Designing a minibinder for DndE

The target is DNA sulfur modification protein DndE from the Burkholderia cepacia complex.

Target sequence: MKERIKLTAAARNQLVTLKRRTGIEHNNAICRHALCISLANPSIPPSEALSFNGGIEMDWRTLTGGEDALYHNLLVARLLSEGRRVTDASIQEIFLLHVHRGLSYLVSRRDSDLLIEMAKSLLAVGAH

Starting binder sequence: MSEEEYDREELIRRLREIRERVREKLGERLENLEEMSLEEFIDDFEPYIFFLILFGSVVKKIEEEEE

Modelled complex:
């Protein structure tokens, strides 16, 4: 992964909205949630060019909350589950697609849905 | 521009090792679920839960290829 992560202007605005709705204080935590939600969705995010003009930058270590290896390996696992080549380029590509899709998905949901997503995740672990 | 592909077998081996640490960490944390906030869930549980789900999909993909 690149050490510096760029997010779009749309993502910046989505993060403002999501912080207000959820009470979560930090952009990085919302980004981690968005990433996980999108990675759990089996559909392939559409490939599209991202413009980072007017967006946000943060370090990869900041985004992951210090869990660099864990999040890197979530991306690796997703690529392997799709039968795709695992390269630094493909890891970076799906990271950007998934975090941005995740943020758009979360913004489009009703205000209380984030607690519901937490409950669903716990049930999925229990079901194995 | 071509980029060197990671060694797939080495990645799978690493993911198996990480899975064991993830299971251990998650088990310790599940004992304290009763008053978990959303932010605590995101930080302490969610990526571990989704790692197990995604690695299950990796295992399934490998099994399909070994027909």
């Amino acid at each position: 992964m690149k050490e510096r992560i760029k997010l779009t202007a749309a993502a910046r605005n989505q993060l403002v909205t999501l912080k207000r709705r959820t009470g979560i204080e930090h952009n990085n935590a919302i980004c981690r949630h968005a990433l996980c939600i999108s990675l759990a969705n089996p559909s392939i995010p559409p490939s599209e060019a991202l413009s980072f003009n007017g967006g946000i930058e943060m370090d990869w270590r900041t985004l992951t909350g210090g869990e660099d290896a864990l999040y890197h390996n979530l991306l690796v696992a997703r690529l392997l589950s799709e039968g795709r080549r695992v390269t630094d380029a493909s890891i970076q590509e799906i990271f950007l697609l998934h975090v941005h899709r995740g943020l758009s998905y979360l913004v489009s949901r009703r205000d209380s849905d984030l607690l519901i997503e937490m409950a669903k995740s716990l049930l999925a672990v229990g079901a194995h | 521009m071509s980029e060197e592909e990671y060694d797939r077998e080495e990645l799978i081996r690493r993911l198996r090792e990480i899975r064991e640490r993830v299971r251990e960490k998650l088990g310790e944390r599940l004992e304290n679920l009763e008053e978990m906030s959303l932010e605590e869930f995101i930080d302490d549980f969610e990526p571990y839960i989704f790692f197990l789900i995604l690695f299950g999909s990796v295992v399934k993909k490998i099994e399909e290829e070994e027909e």

All structures and binding effects here are predicted from computer models, not measured.

1. The starting binder is the parent, with Leu38 against the target's Ile24 and Met118, and Phe51 against its Leu74. What follows from changing leucine 38 to isoleucine and phenylalanine 51 to tyrosine? The result is a large predicted loss, with no reliable placement on the target. Burying tyrosine's hydroxyl may be costly, though either substitution could be responsible.

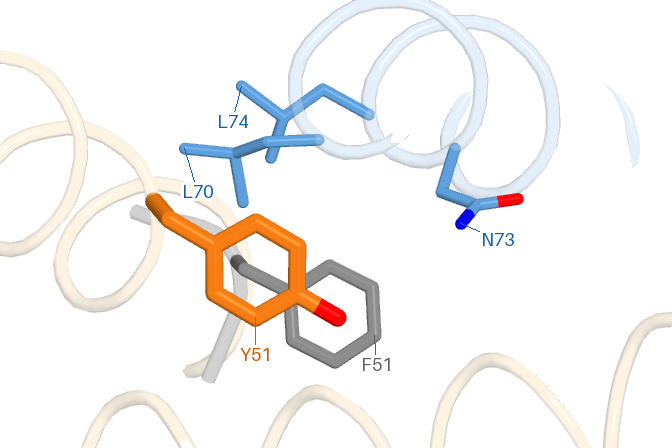
Phenylalanine 51 to tyrosine near target Leu70, Asn73 and Leu74, with old side chains gray, new ones orange and target residues blue. Only one of the repeated predictions is pictured each time, with dashes for its possible hydrogen bonds; a bond that most other predictions lack is treated as absent in the text.

2. Binder Ile18 touches target Asn73, Ile53 grazes Ala124, and Val58 meets Ala77, Leu80 and Ser81. How do isoleucine 18 to phenylalanine, isoleucine 53 to arginine and valine 58 to alanine fare together? This far better predicted binder becomes the parent. Phe18 adds target Leu70, Arg53 makes only glancing contacts, and Ala58 keeps Leu80 and Ser81. Binder Phe51 now reaches Ala77, perhaps because the smaller alanine lets its helix settle.

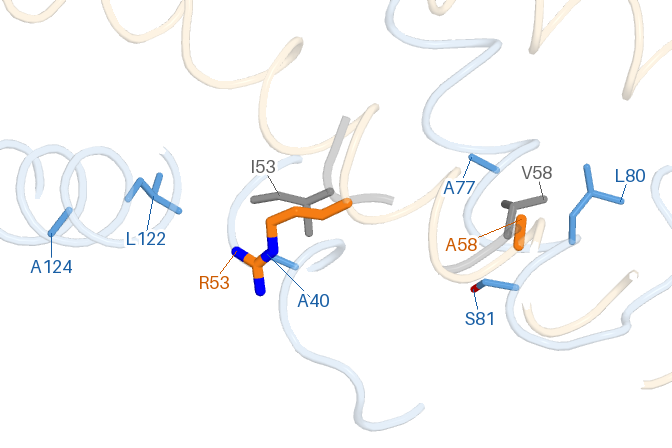
Valine 58 to alanine and isoleucine 53 to arginine, with target Ala40, Ala77, Leu80, Ser81, Leu122 and Ala124.

3. What about phenylalanine 41 to leucine and proline 47 to isoleucine, where Phe41 contacts target Ala119 and Leu123, and Pro47 contacts Leu70 and Tyr71? The pair is expected to hurt badly, and no credible complex forms. Proline's compact ring may fit where a branched side chain cannot.

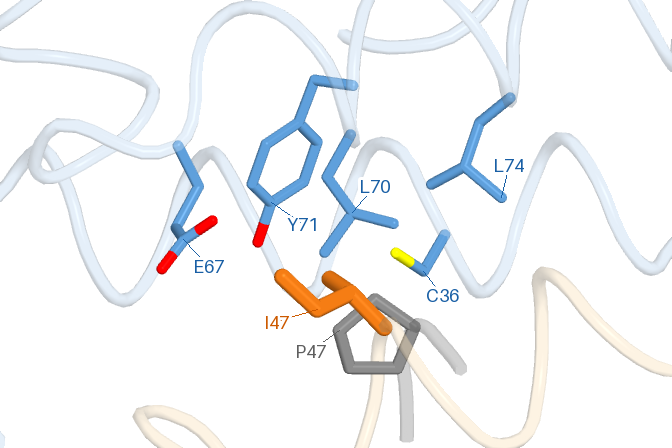
Proline 47 to isoleucine among target Cys36, Leu70, Tyr71 and Leu74.

4. Binder Tyr6 lies along target Val86, Thr87, Asp88 and Ile91, hydrogen bonding to Asp88 and, backbone to backbone, to Val86. Glu39 brushes target Ile24, and Phe55 brushes Ala77. What comes of tyrosine 6 to histidine, glutamate 39 to glutamine and phenylalanine 55 to leucine? A predicted loss follows. Gln39 finds target Ala29 and Leu55 stays marginal, but His6 holds no lasting contact, suggesting that the binder's loop loses its anchor.

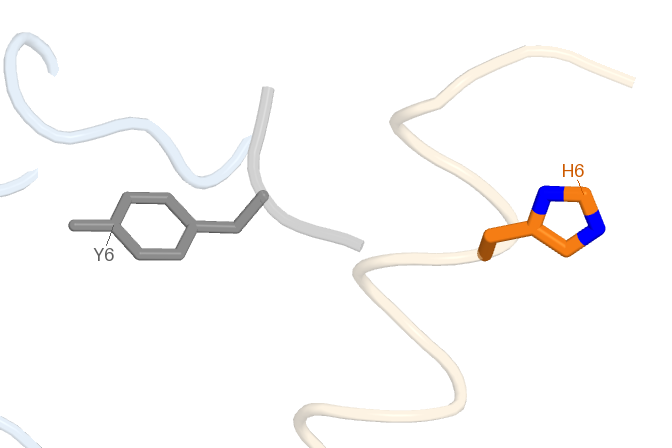
Tyrosine 6 to histidine with the binder models overlaid and no target residues drawn.

5. With binder Phe18 on target Leu70 and Asn73, and Phe55 skimming Ala77, how do phenylalanine 18 to lysine and phenylalanine 55 to tyrosine compare? They make a much poorer predicted binder. Tyr55 remains peripheral, while Lys18 only grazes the old partners. A flexible, charged chain probably covers them less well than a ring.

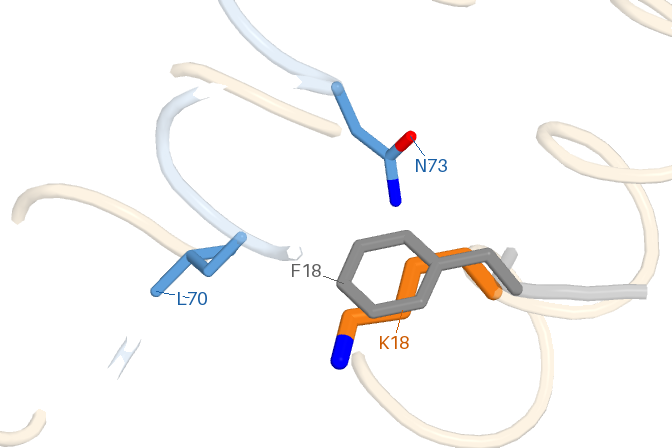
Phenylalanine 18 to lysine beside target Leu70 and Asn73.

6. Binder Glu5 forms a salt bridge with target Arg85, Glu46 hydrogen bonds to His33, and Phe51 rests on Asn73 and Ala77. What is the effect of glutamate 5 to methionine, glutamate 46 to serine and phenylalanine 51 to alanine? The predicted loss is large. Ser46 keeps the hydrogen bond, but Met5 cannot pair with a charge and Ala51 scarcely reaches target Leu74. The missing salt bridge and ring are both plausible causes.

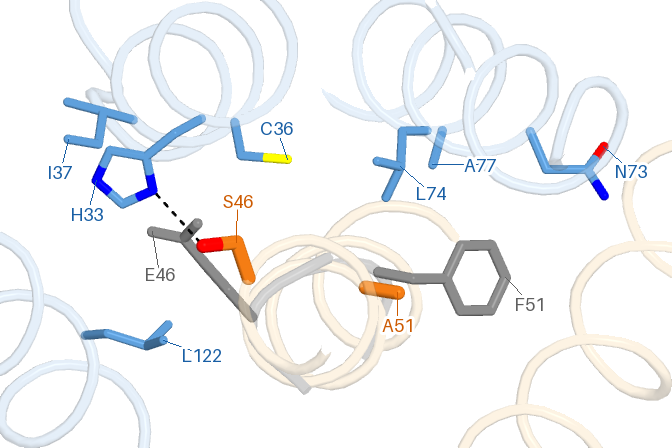
Glutamate 46 to serine and phenylalanine 51 to alanine, with target His33, Cys36, Asn73, Leu74 and Ala77.

7. Binder Phe18 covers target Leu70 and Asn73, Phe41 meets Ala119 and Leu123, and Phe50 meets Cys36, Ala40 and Leu122. What happens with phenylalanine 18 to leucine, phenylalanine 41 to leucine and phenylalanine 50 to tyrosine? Predicted binding falls sharply, leaving no dependable pose. The leucines offer less surface, and Tyr50's hydroxyl may crowd a nonpolar site.

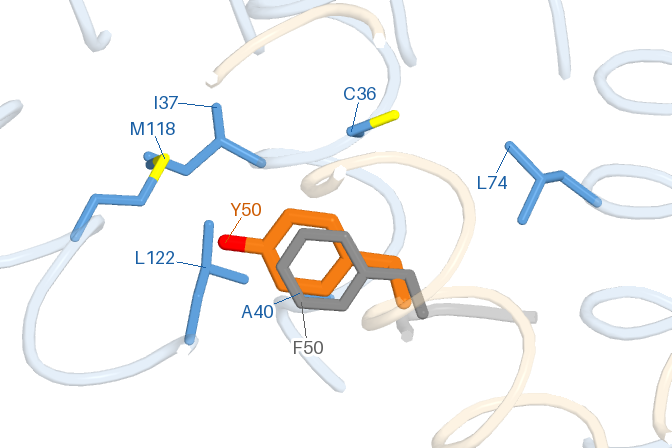
Phenylalanine 50 to tyrosine among target Cys36, Ala40, Leu74 and Leu122.

8. Binder Phe45 touches target Leu123, and Lys61 touches Ser81 and Gly83. Do phenylalanine 45 to leucine and lysine 61 to glutamate help or hurt? They are expected to hurt. Leu45 has no stable partner, and Glu61 just brushes target Leu80 and Ser81, possibly repelled by the target's nearby Glu82.

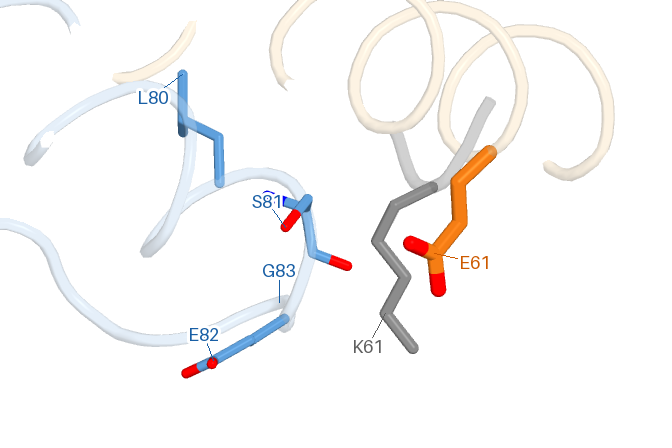
Lysine 61 to glutamate near target Leu80, Ser81, Glu82 and Gly83.

9. Binder Glu3 hydrogen bonds to target Arg85 and the backbone of Asp88 and Ala89, while Phe51 contacts Asn73 and Ala77. Where do glutamate 3 to phenylalanine and phenylalanine 51 to histidine lead? They bring a large predicted loss and an uncertain pose. Phenylalanine cannot make side-chain hydrogen bonds, and histidine may be too polar for position 51.

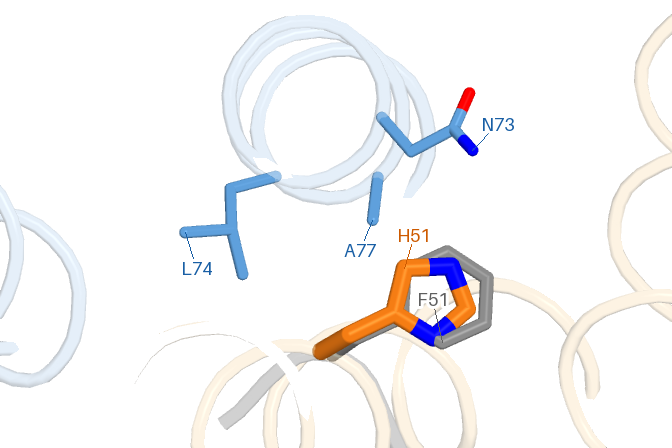
Phenylalanine 51 to histidine beside target Asn73, Leu74 and Ala77.

10. How do phenylalanine 45 to methionine and alanine 58 to serine perform, given that Phe45 meets target Leu123 and Ala58 meets Leu80 and Ser81? The variant is a far poorer predicted binder. Met45 makes no persistent contact. Ser58 hydrogen bonds to the target backbone at Ala77 and Ser81, yet no longer packs against Leu80, so close nonpolar fit may matter more here.

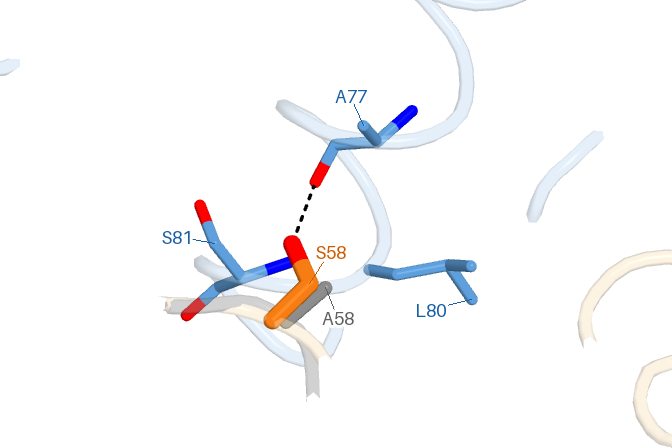
Alanine 58 to serine with target Ala77, Leu80 and Ser81.

11. Binder Tyr6 holds the target's Val86 to Asp88 stretch, and Pro47 sits on Leu70 and Tyr71. What do tyrosine 6 to lysine and proline 47 to isoleucine do? They are expected to hurt severely, and the binder finds no convincing position. Each plausibly disrupts a closely fitted contact, but their effects cannot be separated.

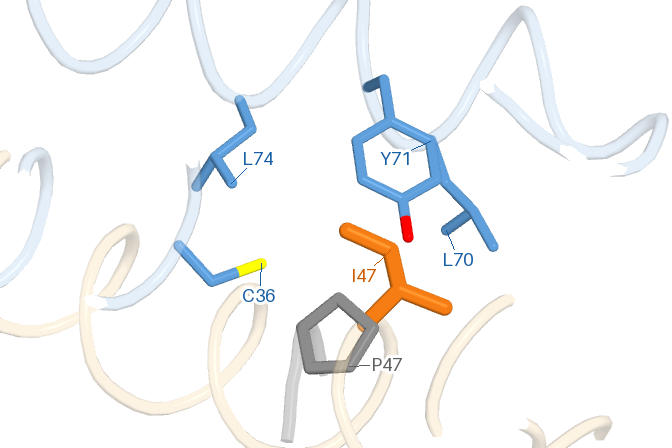
Proline 47 to isoleucine near target Cys36, Leu70, Tyr71 and Leu74.

12. Binder Ile42 touches target His33, and Phe50 touches Cys36, Ala40 and Leu122. What results from isoleucine 42 to arginine and phenylalanine 50 to valine? A predicted gain makes this the new parent. Arg42 spans target Ile24 and His33, Val50 fits against Ala40 and Leu74, and binder Pro47 picks up Cys36. Less bulk at 50 may seat the helix better, although arginine's reach could also contribute.

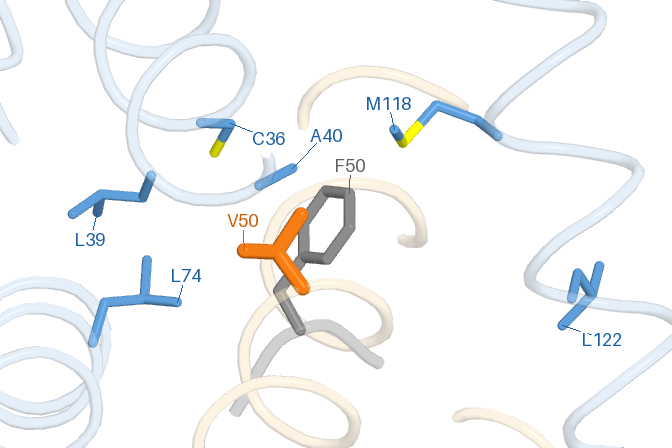
Phenylalanine 50 to valine among target Cys36, Ala40, Leu74 and Leu122.

13. Binder Glu4 skims target Val86 and Thr87, and Phe41 now rests on Met118. What follows glutamate 4 to lysine and phenylalanine 41 to tryptophan? Predicted binding is essentially unchanged, so the parent stays. Lys4 remains marginal and Trp41 adds target Leu122, suggesting room for a larger ring without clear benefit.

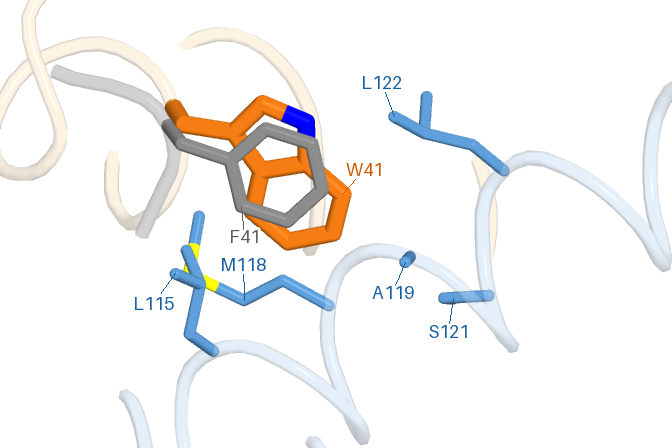
Phenylalanine 41 to tryptophan near target Leu115, Met118 and Leu122.

14. Binder Phe18 contacts target Leu70 and Asn73, Phe51 contacts Asn73, Leu74 and Ala77, and Ala58 contacts Leu80 and Ser81. How do phenylalanine 18 to histidine, phenylalanine 51 to isoleucine and alanine 58 to leucine fare? The predicted loss is steep. His18 hydrogen bonds to Asn73, but the binder shifts, moving Ile51 to target Cys36 and Leu70, and Leu58 to Ala77 and Arg78. The salt bridge to target Arg85 and backbone bond to Val86 break. Leucine's bulk may force the move.

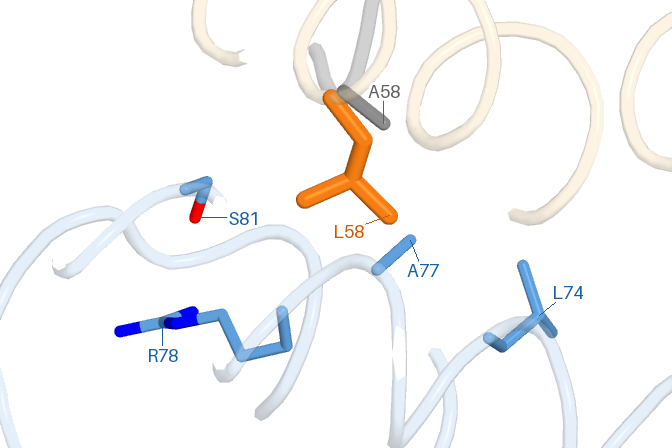
Alanine 58 to leucine in overlaid binder models, with target Leu74, Ala77, Arg78 and Ser81.

15. Binder Glu3 has a backbone hydrogen bond to target Arg85, Arg42 lies on Ile24 and His33, and Phe45 grazes Leu122. What about glutamate 3 to glutamine, arginine 42 to phenylalanine and phenylalanine 45 to glutamate? The set is expected to hurt greatly. Neither Gln3 nor Glu45 keeps a partner. Phe42 adds target Leu115, Met118 and Ala119, but may displace binder Phe41, which loses Met118.

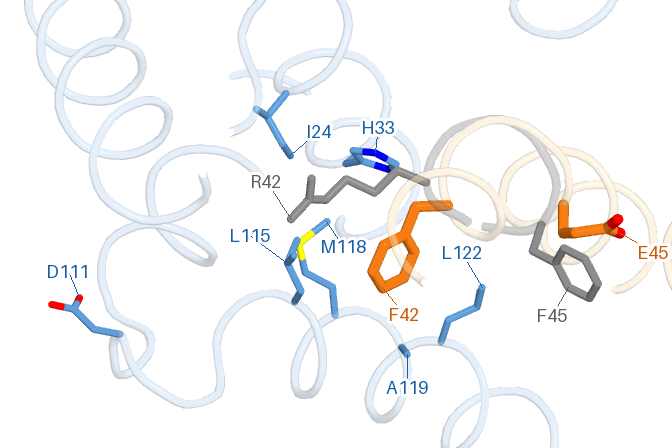
Arginine 42 to phenylalanine and phenylalanine 45 to glutamate, with target Ile24, His33, Leu115, Met118, Ala119 and Leu122.

16. With binder Phe45 brushing target Leu122 and Phe51 on Asn73, Leu74 and Ala77, what comes of phenylalanine 45 to leucine and phenylalanine 51 to lysine? This is a much poorer predicted binder, lacking any trustworthy pose. Placing a charge against a largely nonpolar surface is the likely problem.

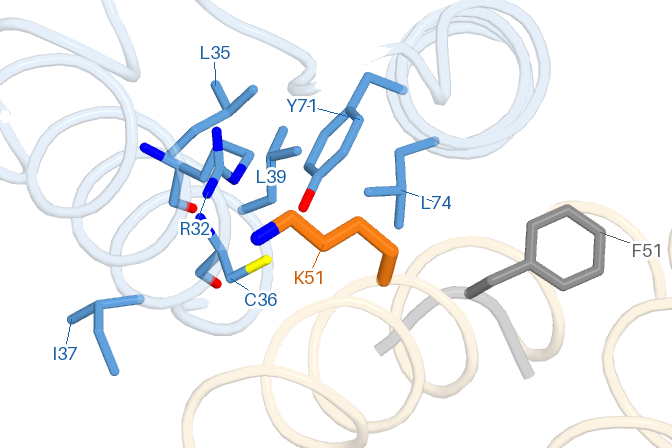
Phenylalanine 51 to lysine overlaid on the parent's pose, with target Cys36, Ile37, Tyr71 and Leu74.

17. Binder Tyr6 hydrogen bonds to target Val86 and Asp88, and Glu46 to His33. What happens with tyrosine 6 to isoleucine and glutamate 46 to alanine? A large loss is predicted. Ile6 only grazes Val86, and Ala46 meets target Leu122 instead of His33. Giving up hydrogen bonds at two separate sites probably accounts for it.

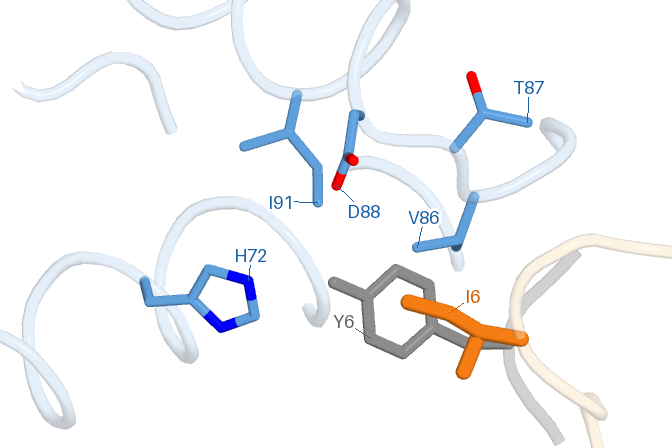
Tyrosine 6 to isoleucine near target Val86, Thr87, Asp88 and Ile91.

18. Binder Ile12 has no regular partner, and Phe45 only skims target Leu122. How do isoleucine 12 to leucine and phenylalanine 45 to valine compare? The pair is expected to help and is kept. Leu12 lightly touches target Leu80 and Val45 holds no contact, so the contacts do not explain the gain.

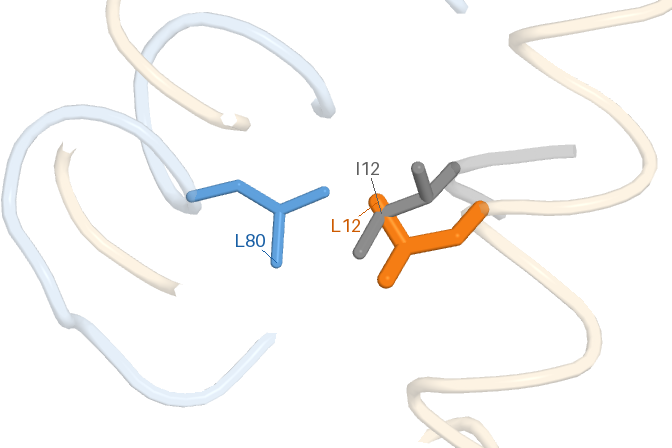
Isoleucine 12 to leucine with target Leu80.

Variant 18 is the best overall and a far better predicted binder than the start, carrying Leu12, Phe18, Arg42, Val45, Val50, Arg53 and Ala58.

Its sequence: MSEEEYDREELLRRLREFRERVREKLGERLENLEEMSLEEFRDDVEPYIVFLRLFGSAVKKIEEEEE

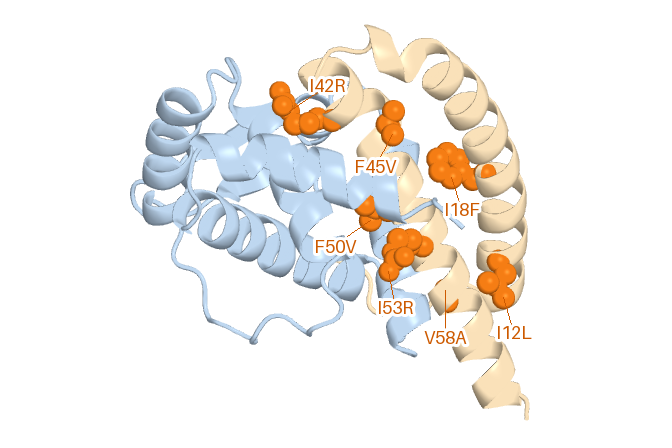
The final complex, with the target pale blue, the binder pale orange and side chains that differ from the start as orange spheres.

The predictions favor nonpolar coverage of the target's Leu70, Asn73, Leu74 and Ala77, chiefly by binder Phe18, Pro47 and Phe51. They also favor compact nonpolar side chains at binder positions 50 and 58, and an aromatic ring at 41 against target Met118 and Leu122. Around this core, the preferred designs keep Tyr6 on target Val86 and Asp88, Glu5 on Arg85, Asp43 on Arg32, Arg42 and Glu46 on His33, and Lys61 beside Ser81.

Because substitutions always come in groups, single-position preferences remain inferences. The predictions argue against replacing binder Tyr6, Phe18, Pro47 or Phe51, shrinking Phe41 to leucine, placing tyrosine at 50, or adding bulk or polarity at 58.